# Substitutions in a minibinder against a DUF6879 domain-containing protein

The binder covers a mixed surface on this DUF6879 domain-containing protein: a polar stretch near the N-terminus, a helix rich in acidic residues, and neighbouring loops, strands and helices bearing aromatic side chains. The 94-residue minibinder meets it with two helices and a C-terminal tail.

Target sequence: MPLNAQQLNTATFAELLADTHHTAVHLEMRDVYAVGDEAEDFDSFLRTGVPNLDPARSFWPQWMPLVRGAVARGVVMRRARIVSEPVTDYIRYEHAITPLNLQAGEDVRWLPRRLASDIPLPGNDFWLLDDRLVQFHHFTGTGDWASDGKERTTAPAAVALCHAAFETVWERGIPHEKYTVQAL

Starting binder sequence: LSPEDIELMERLIRLIENILAQIEKTTEKLERAIAEFKRARGGDAVYIARRIRIYAGYLKELLAQLRRNVRALAKVAAGEDSSGIKVYRFNKFI

A model of the two together, with the target as the first chain:
Amino acid sequence: MPLNAQQLNTATFAELLADTHHTAVHLEMRDVYAVGDEAEDFDSFLRTGVPNLDPARSFWPQWMPLVRGAVARGVVMRRARIVSEPVTDYIRYEHAITPLNLQAGEDVRWLPRRLASDIPLPGNDFWLLDDRLVQFHHFTGTGDWASDGKERTTAPAAVALCHAAFETVWERGIPHEKYTVQAL
Amino acid sequence: LSPEDIELMERLIRLIENILAQIEKTTEKLERAIAEFKRARGGDAVYIARRIRIYAGYLKELLAQLRRNVRALAKVAAGEDSSGIKVYRFNKFI
């Protein structure tokens, strides 16, 4: 059942994903994210070169069941990441933990930013759910969550821009298994 | 209070409870990182300092969001105009 307007303003992402029936796509465009739940595992990766792939750590206990549930309902989940090369340490870490996204049931592709020069992109990272609802993610310049960090819209112009941008990035994108980054 | 206002209050209360739980968790991580930093030797201090910065920044963000949601809750409870209130989840989804 679709959420009403009040529920859209206050819904968790888990609730939005539970109401998603067909597709959920995410475009990430930053080279750095400063996420508190990852801080210990990222720190360990920087020191050892070895990612911690235990799904009981970090944000995976919340995220893994949500993705598996959506995929079990038939939702196609795709994640596209535009990155600047040479990649940052954060992107090297994100690449190293991407097997957990794949294990959950996401499909993941990478696009070097030099191959995106002619793509009209929205200004912020986003989820697009069922080609109908956009959730934009706002970050500070240092990659921390901004205090007004999420913005939701069903406006047709925003949906059309995000759909076209995601599909163009996806078409050009390199499947995770074929995209290599240099080890620490 | 309208039925819509009551439902909004219930959602705001649940989000506030989530924020408070995240503040508690983040405070515990920060305390442990501070203790680790005090014991650190050599290059390990640099990695621990980065974690401290990240936890402190996240805690600052959680406190700002707590303030925003408590103010929104107080407005709804007082019967003030609640149209246009947006409530943000602070848990990360990648």

The structures and binding effects described here come from prediction, so they are presumably sensible estimates, but none is a measurement. Each mutant is made from the best design so far, the incumbent, and compared with it.

## Y88D

This tail substitution is predicted to bind more weakly. Binder Y88 rests against target K150 and hydrogen-bonds to its backbone, whereas the aspartate mutant cannot be placed reliably. A negative charge near lysine looks attractive, but probably cannot replace the ring's reach and packing.

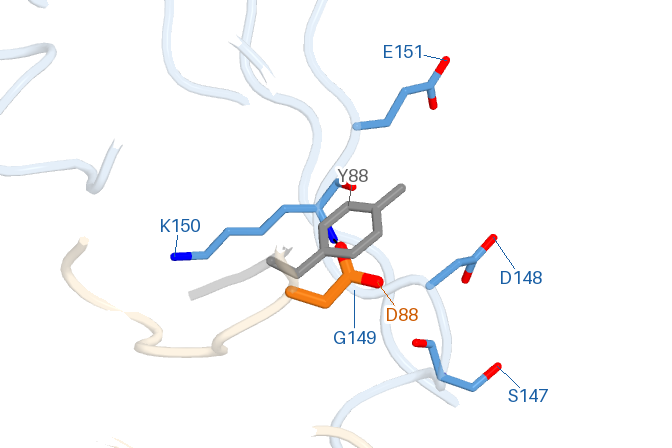
Y88D beside target S147 to E151, with the old side chain gray, the new one orange and target residues blue. Only one of the repeated predictions is pictured each time, with dashes for its possible hydrogen bonds; some don't hold up in repeat predictions, and the text doesn't count them.

## R51L

Leucine at this helix 2 position is disfavored by the calculation. Binder R51 lies against target A39, E40 and D43, forming salt bridges with both acids. The mutant has no dependable binding geometry, plausibly because leucine offers those acids no charge partner.

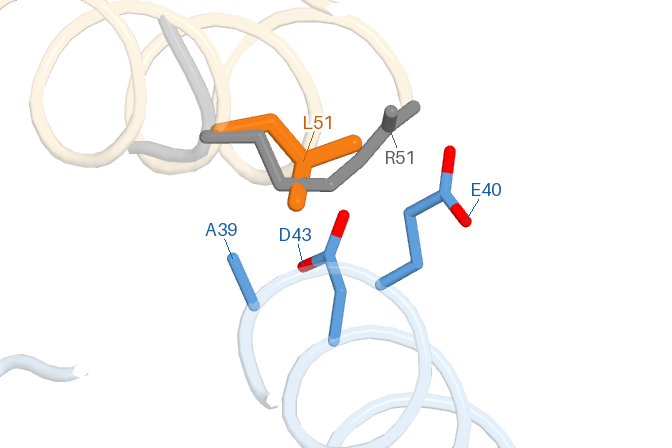
R51L, laid onto the earlier design's pose, with target A39, E40 and D43.

## E61D

The mutant is inferior by the score. Binder E61, in helix 2, only grazes target W145, A146 and S147, yet shortening it by one methylene leaves the binder's placement uncertain. Such faint contacts do not explain the result.

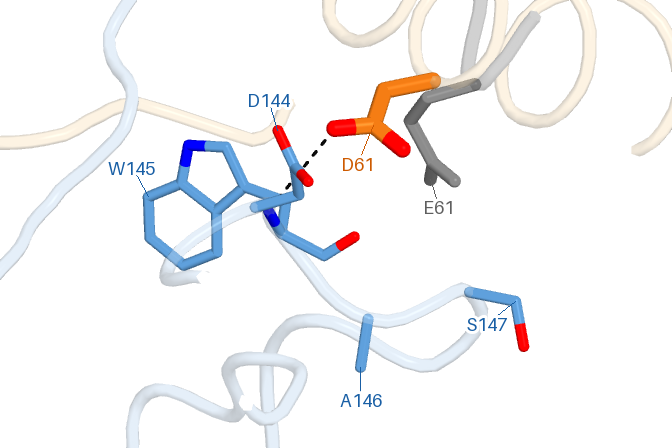
E61D beside target D144 to S147.

## R89D

This charge reversal in the tail is predicted to bind more tightly and becomes the incumbent. Binder D89 keeps the arginine's contact with target T12 and adds a backbone hydrogen bond to target K150. Binder I94 also gains target V35, while binder V87 leaves target T10. Aspartate may let the tail settle more comfortably beside the positive lysine.

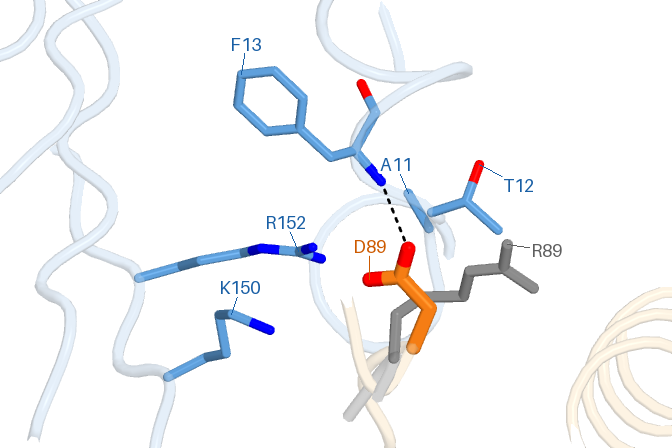
R89D with target T12, K150 and R152.

## I94Y

Tyrosine at the binder's last position is disfavored by the calculation. Isoleucine nestles among target Y33, V35, F139 and W145. Tyrosine keeps Y33 and reaches target E28, but gives up the other nonpolar partners and a backbone hydrogen bond to target H26. The site appears to suit a compact, branched side chain.

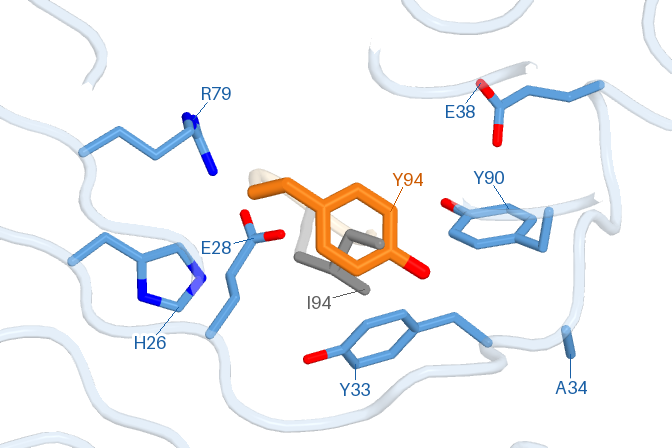
I94Y with target H26, E28, Y33 and R79.

## Y47K

Predicted binding weakens. In helix 2, binder Y47 lies across target D43, L46 and R47, while lysine finds no lasting partner. Losing that packing is a likely cost, and binder R51 also loses its packing against target A39 and E40.

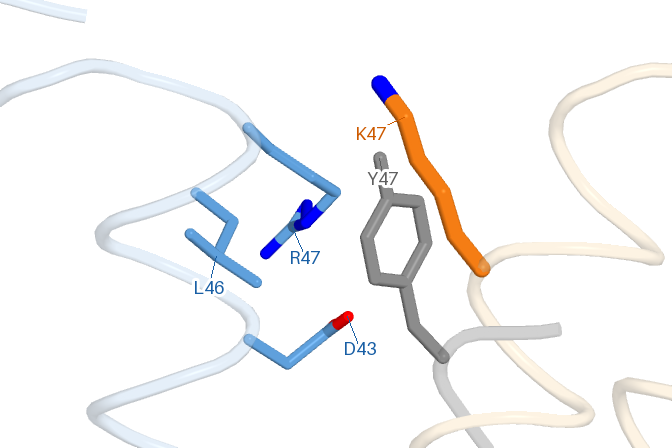
Y47K facing target D43, L46 and R47.

## E61Y

The mutant is far superior by the score, and E61Y joins R89D in the incumbent. Where glutamate merely brushes the target loop, tyrosine packs against target W145, and binder Y58 shifts from target G36 to the same tryptophan. This aromatic cluster probably drives the gain, supplying a broad surface that neither glutamate nor aspartate offers.

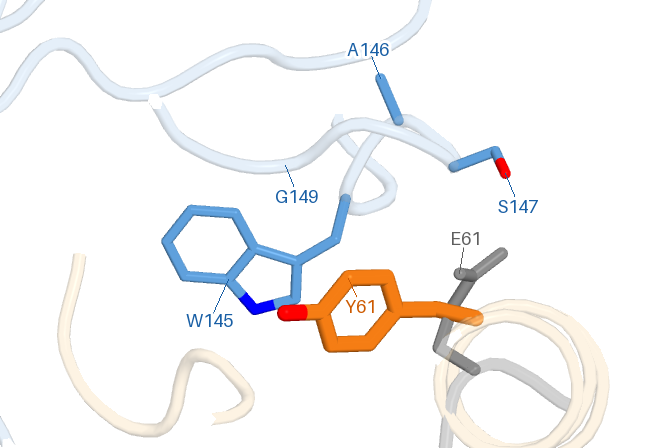
E61Y with target W145, A146, S147 and G149.

## Q22E

The score is essentially unchanged, so the incumbent stays. Binder Q22, in helix 1, hardly reaches target D37, and glutamate puts a like charge near it. Any repulsion may be weak at this edge or offset by contacts that shift elsewhere.

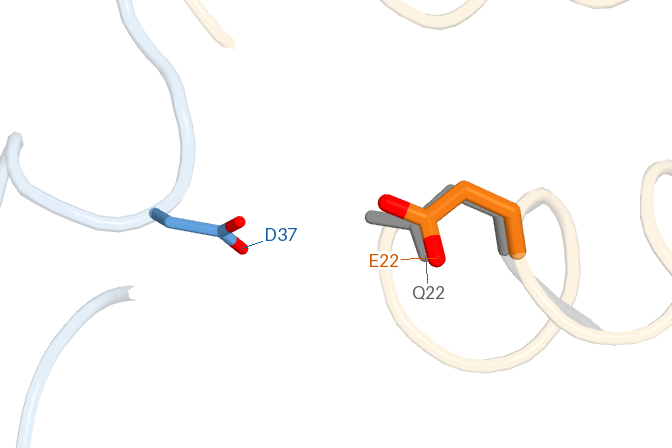
Q22E near target D37.

## F90W

The larger ring is predicted to weaken binding. Both side chains at this tail position only skim target K150, so the added bulk buys no direct packing. The cost may be indirect: despite some gains elsewhere, binder R11, L15 and N91 lose their packing against target Q7, T10 and W145, respectively.

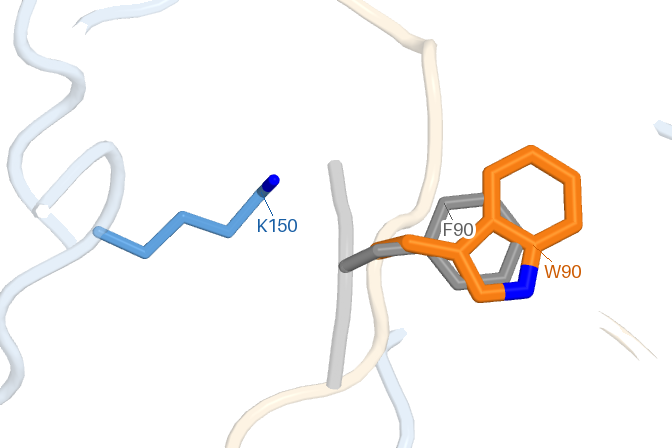
F90W near target K150.

## R68T

The calculation shows no clear preference, and the substitution is not kept. Binder R68, in helix 2, hydrogen-bonds to the backbone of target S147 and touches target D148; threonine holds neither. Those contacts seem dispensable, or are balanced by new ones such as a hydrogen bond from binder Q22 to target D37.

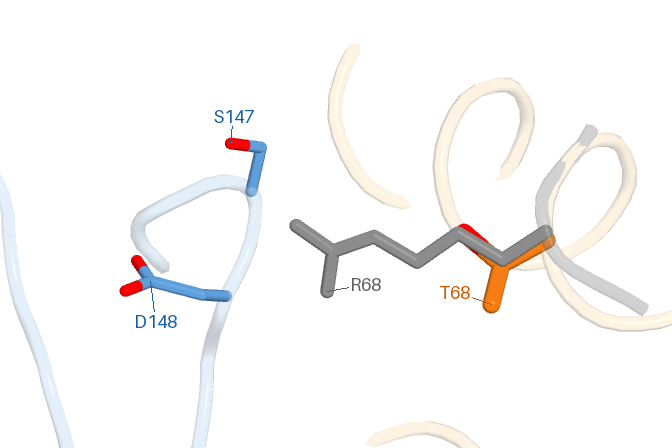
R68T with target S147 and D148.

## I48H

This mutant is predicted to bind far more weakly. Binder I48 has only glancing contact with target D43 and R47, and histidine has no stable contact, which hardly explains so large an effect. One possibility is that isoleucine supports the binder's own fold, positioning its helix 2 neighbours Y47 and R51.

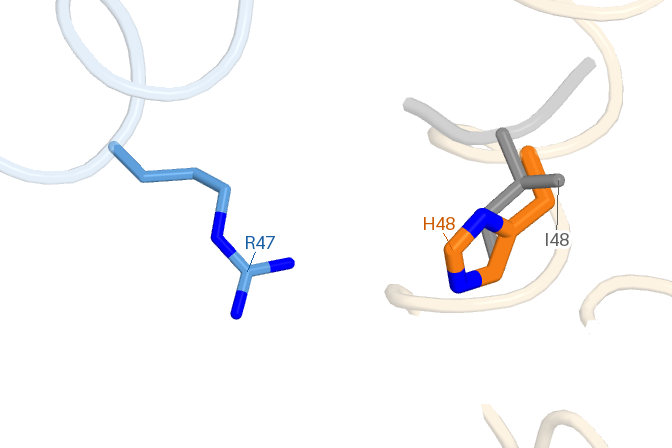
I48H near target R47.

## K86R

This conservative tail substitution is inferior by the score. Arginine retains the lysine's packing against target N9 and adds a hydrogen bond to it. However, binder N91 loses its hydrogen bonds to target G149 and K150, suggesting that a local gain is outweighed farther along the tail.

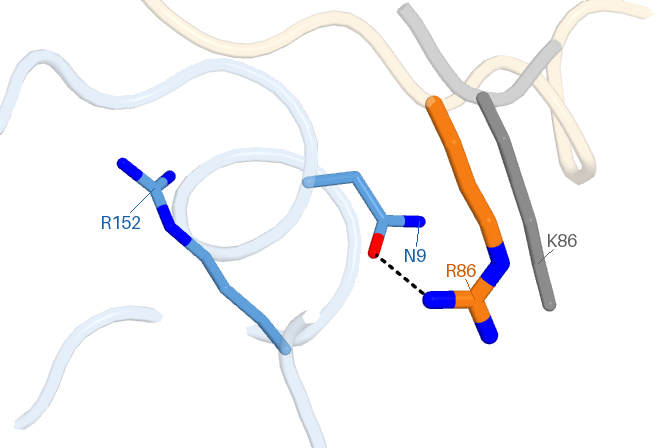
K86R with target N9 and R152.

## N91Y

The calculation disfavors tyrosine here. Binder N91 fits against target W145 and K150, hydrogen-bonding to K150 and to the backbone of G149. Tyrosine makes only a backbone hydrogen bond to K150. This tail position seems to need a small polar group more than a ring.

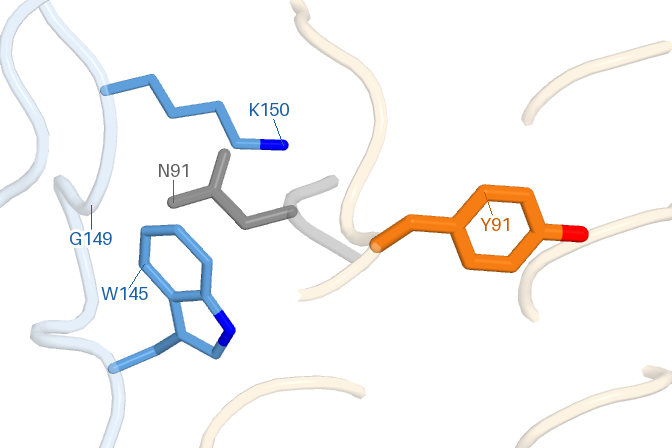
N91Y with target W145, G149 and K150.

## R51H

Histidine is far inferior by the score. It still touches target A39, E40 and D43 and hydrogen-bonds to D43 and the A39 backbone, but the arginine's salt bridge to D43 is gone. Binder Y47 and R50 also lose target L46. Together with R51L, this suggests that the position needs length and a dependable positive charge.

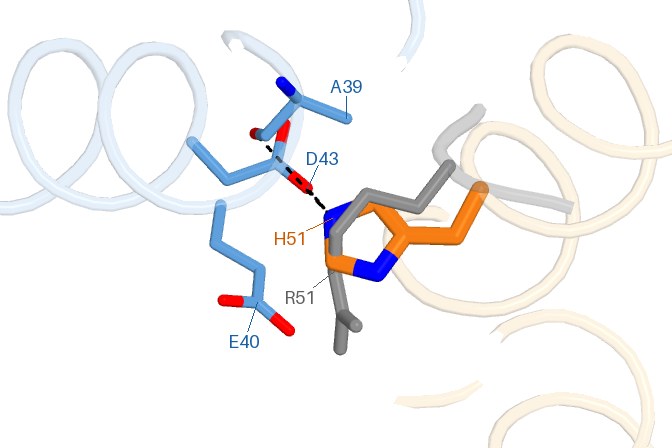
R51H with target A39, E40 and D43.

## Y47R

The mutant is predicted to bind about as tightly as the incumbent, which is retained. Like tyrosine, the new arginine lies against target L46 and R47. It adds a salt bridge to target D43 but brings a like charge near target R47. Comparison with Y47K suggests that preserving the packing matters more than adding positive charge.

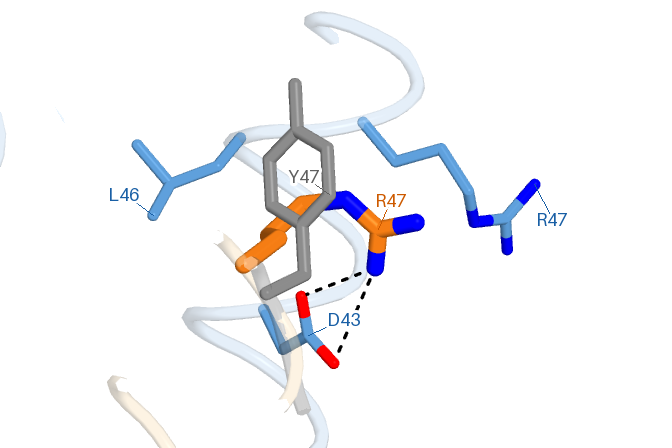
Y47R facing target D43, L46 and R47.

## R11A

Trimming this helix 1 side chain is disfavored by the calculation. Binder R11 contacts target Q7, hydrogen-bonds to target T10 and forms a salt bridge with target E15. Alanine keeps only packing against T10, so the lost polar network probably accounts for the decline.

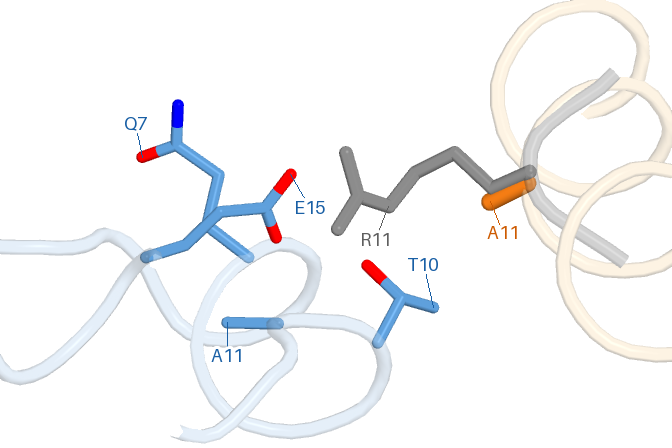
R11A with target Q7, T10, A11 and E15.

## The design carrying R89D+E61Y

The best design overall carries R89D+E61Y. It is predicted to bind far more tightly than the start, with a confidently modelled interface.

Final binder sequence: LSPEDIELMERLIRLIENILAQIEKTTEKLERAIAEFKRARGGDAVYIARRIRIYAGYLKYLLAQLRRNVRALAKVAAGEDSSGIKVYDFNKFI

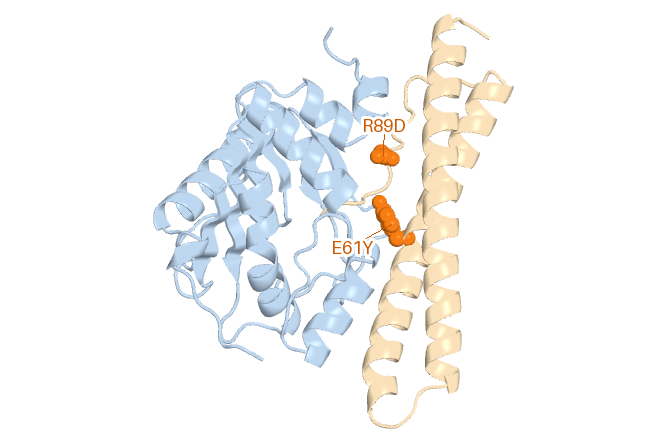
The whole final complex, with the target pale blue, the binder pale orange and the side chains changed by R89D+E61Y as orange spheres.

## What this target wants from a binder

On the binder's helices, the predictions favor tyrosine at position 61, joining Y58 against target W145, and arginines at 51 and 11, pairing with target D43 and E15. Position 47 accepts tyrosine or arginine, both of which lie across target L46 and R47. In the binder's tail, they favor tyrosine at 88, aspartate at 89 and asparagine at 91 around target K150, with isoleucine at 94 among the target's aromatic rings.

The predictions argue against shortening those key arginines, placing lysine at binder position 47 or histidine at 48, and enlarging tail positions 86, 90, 91 or 94. Binder positions 22 and 68 tolerate the substitutions tried. Added bulk is favored where it finds a broad partner, as at position 61, and disfavored where it displaces an existing network of contacts.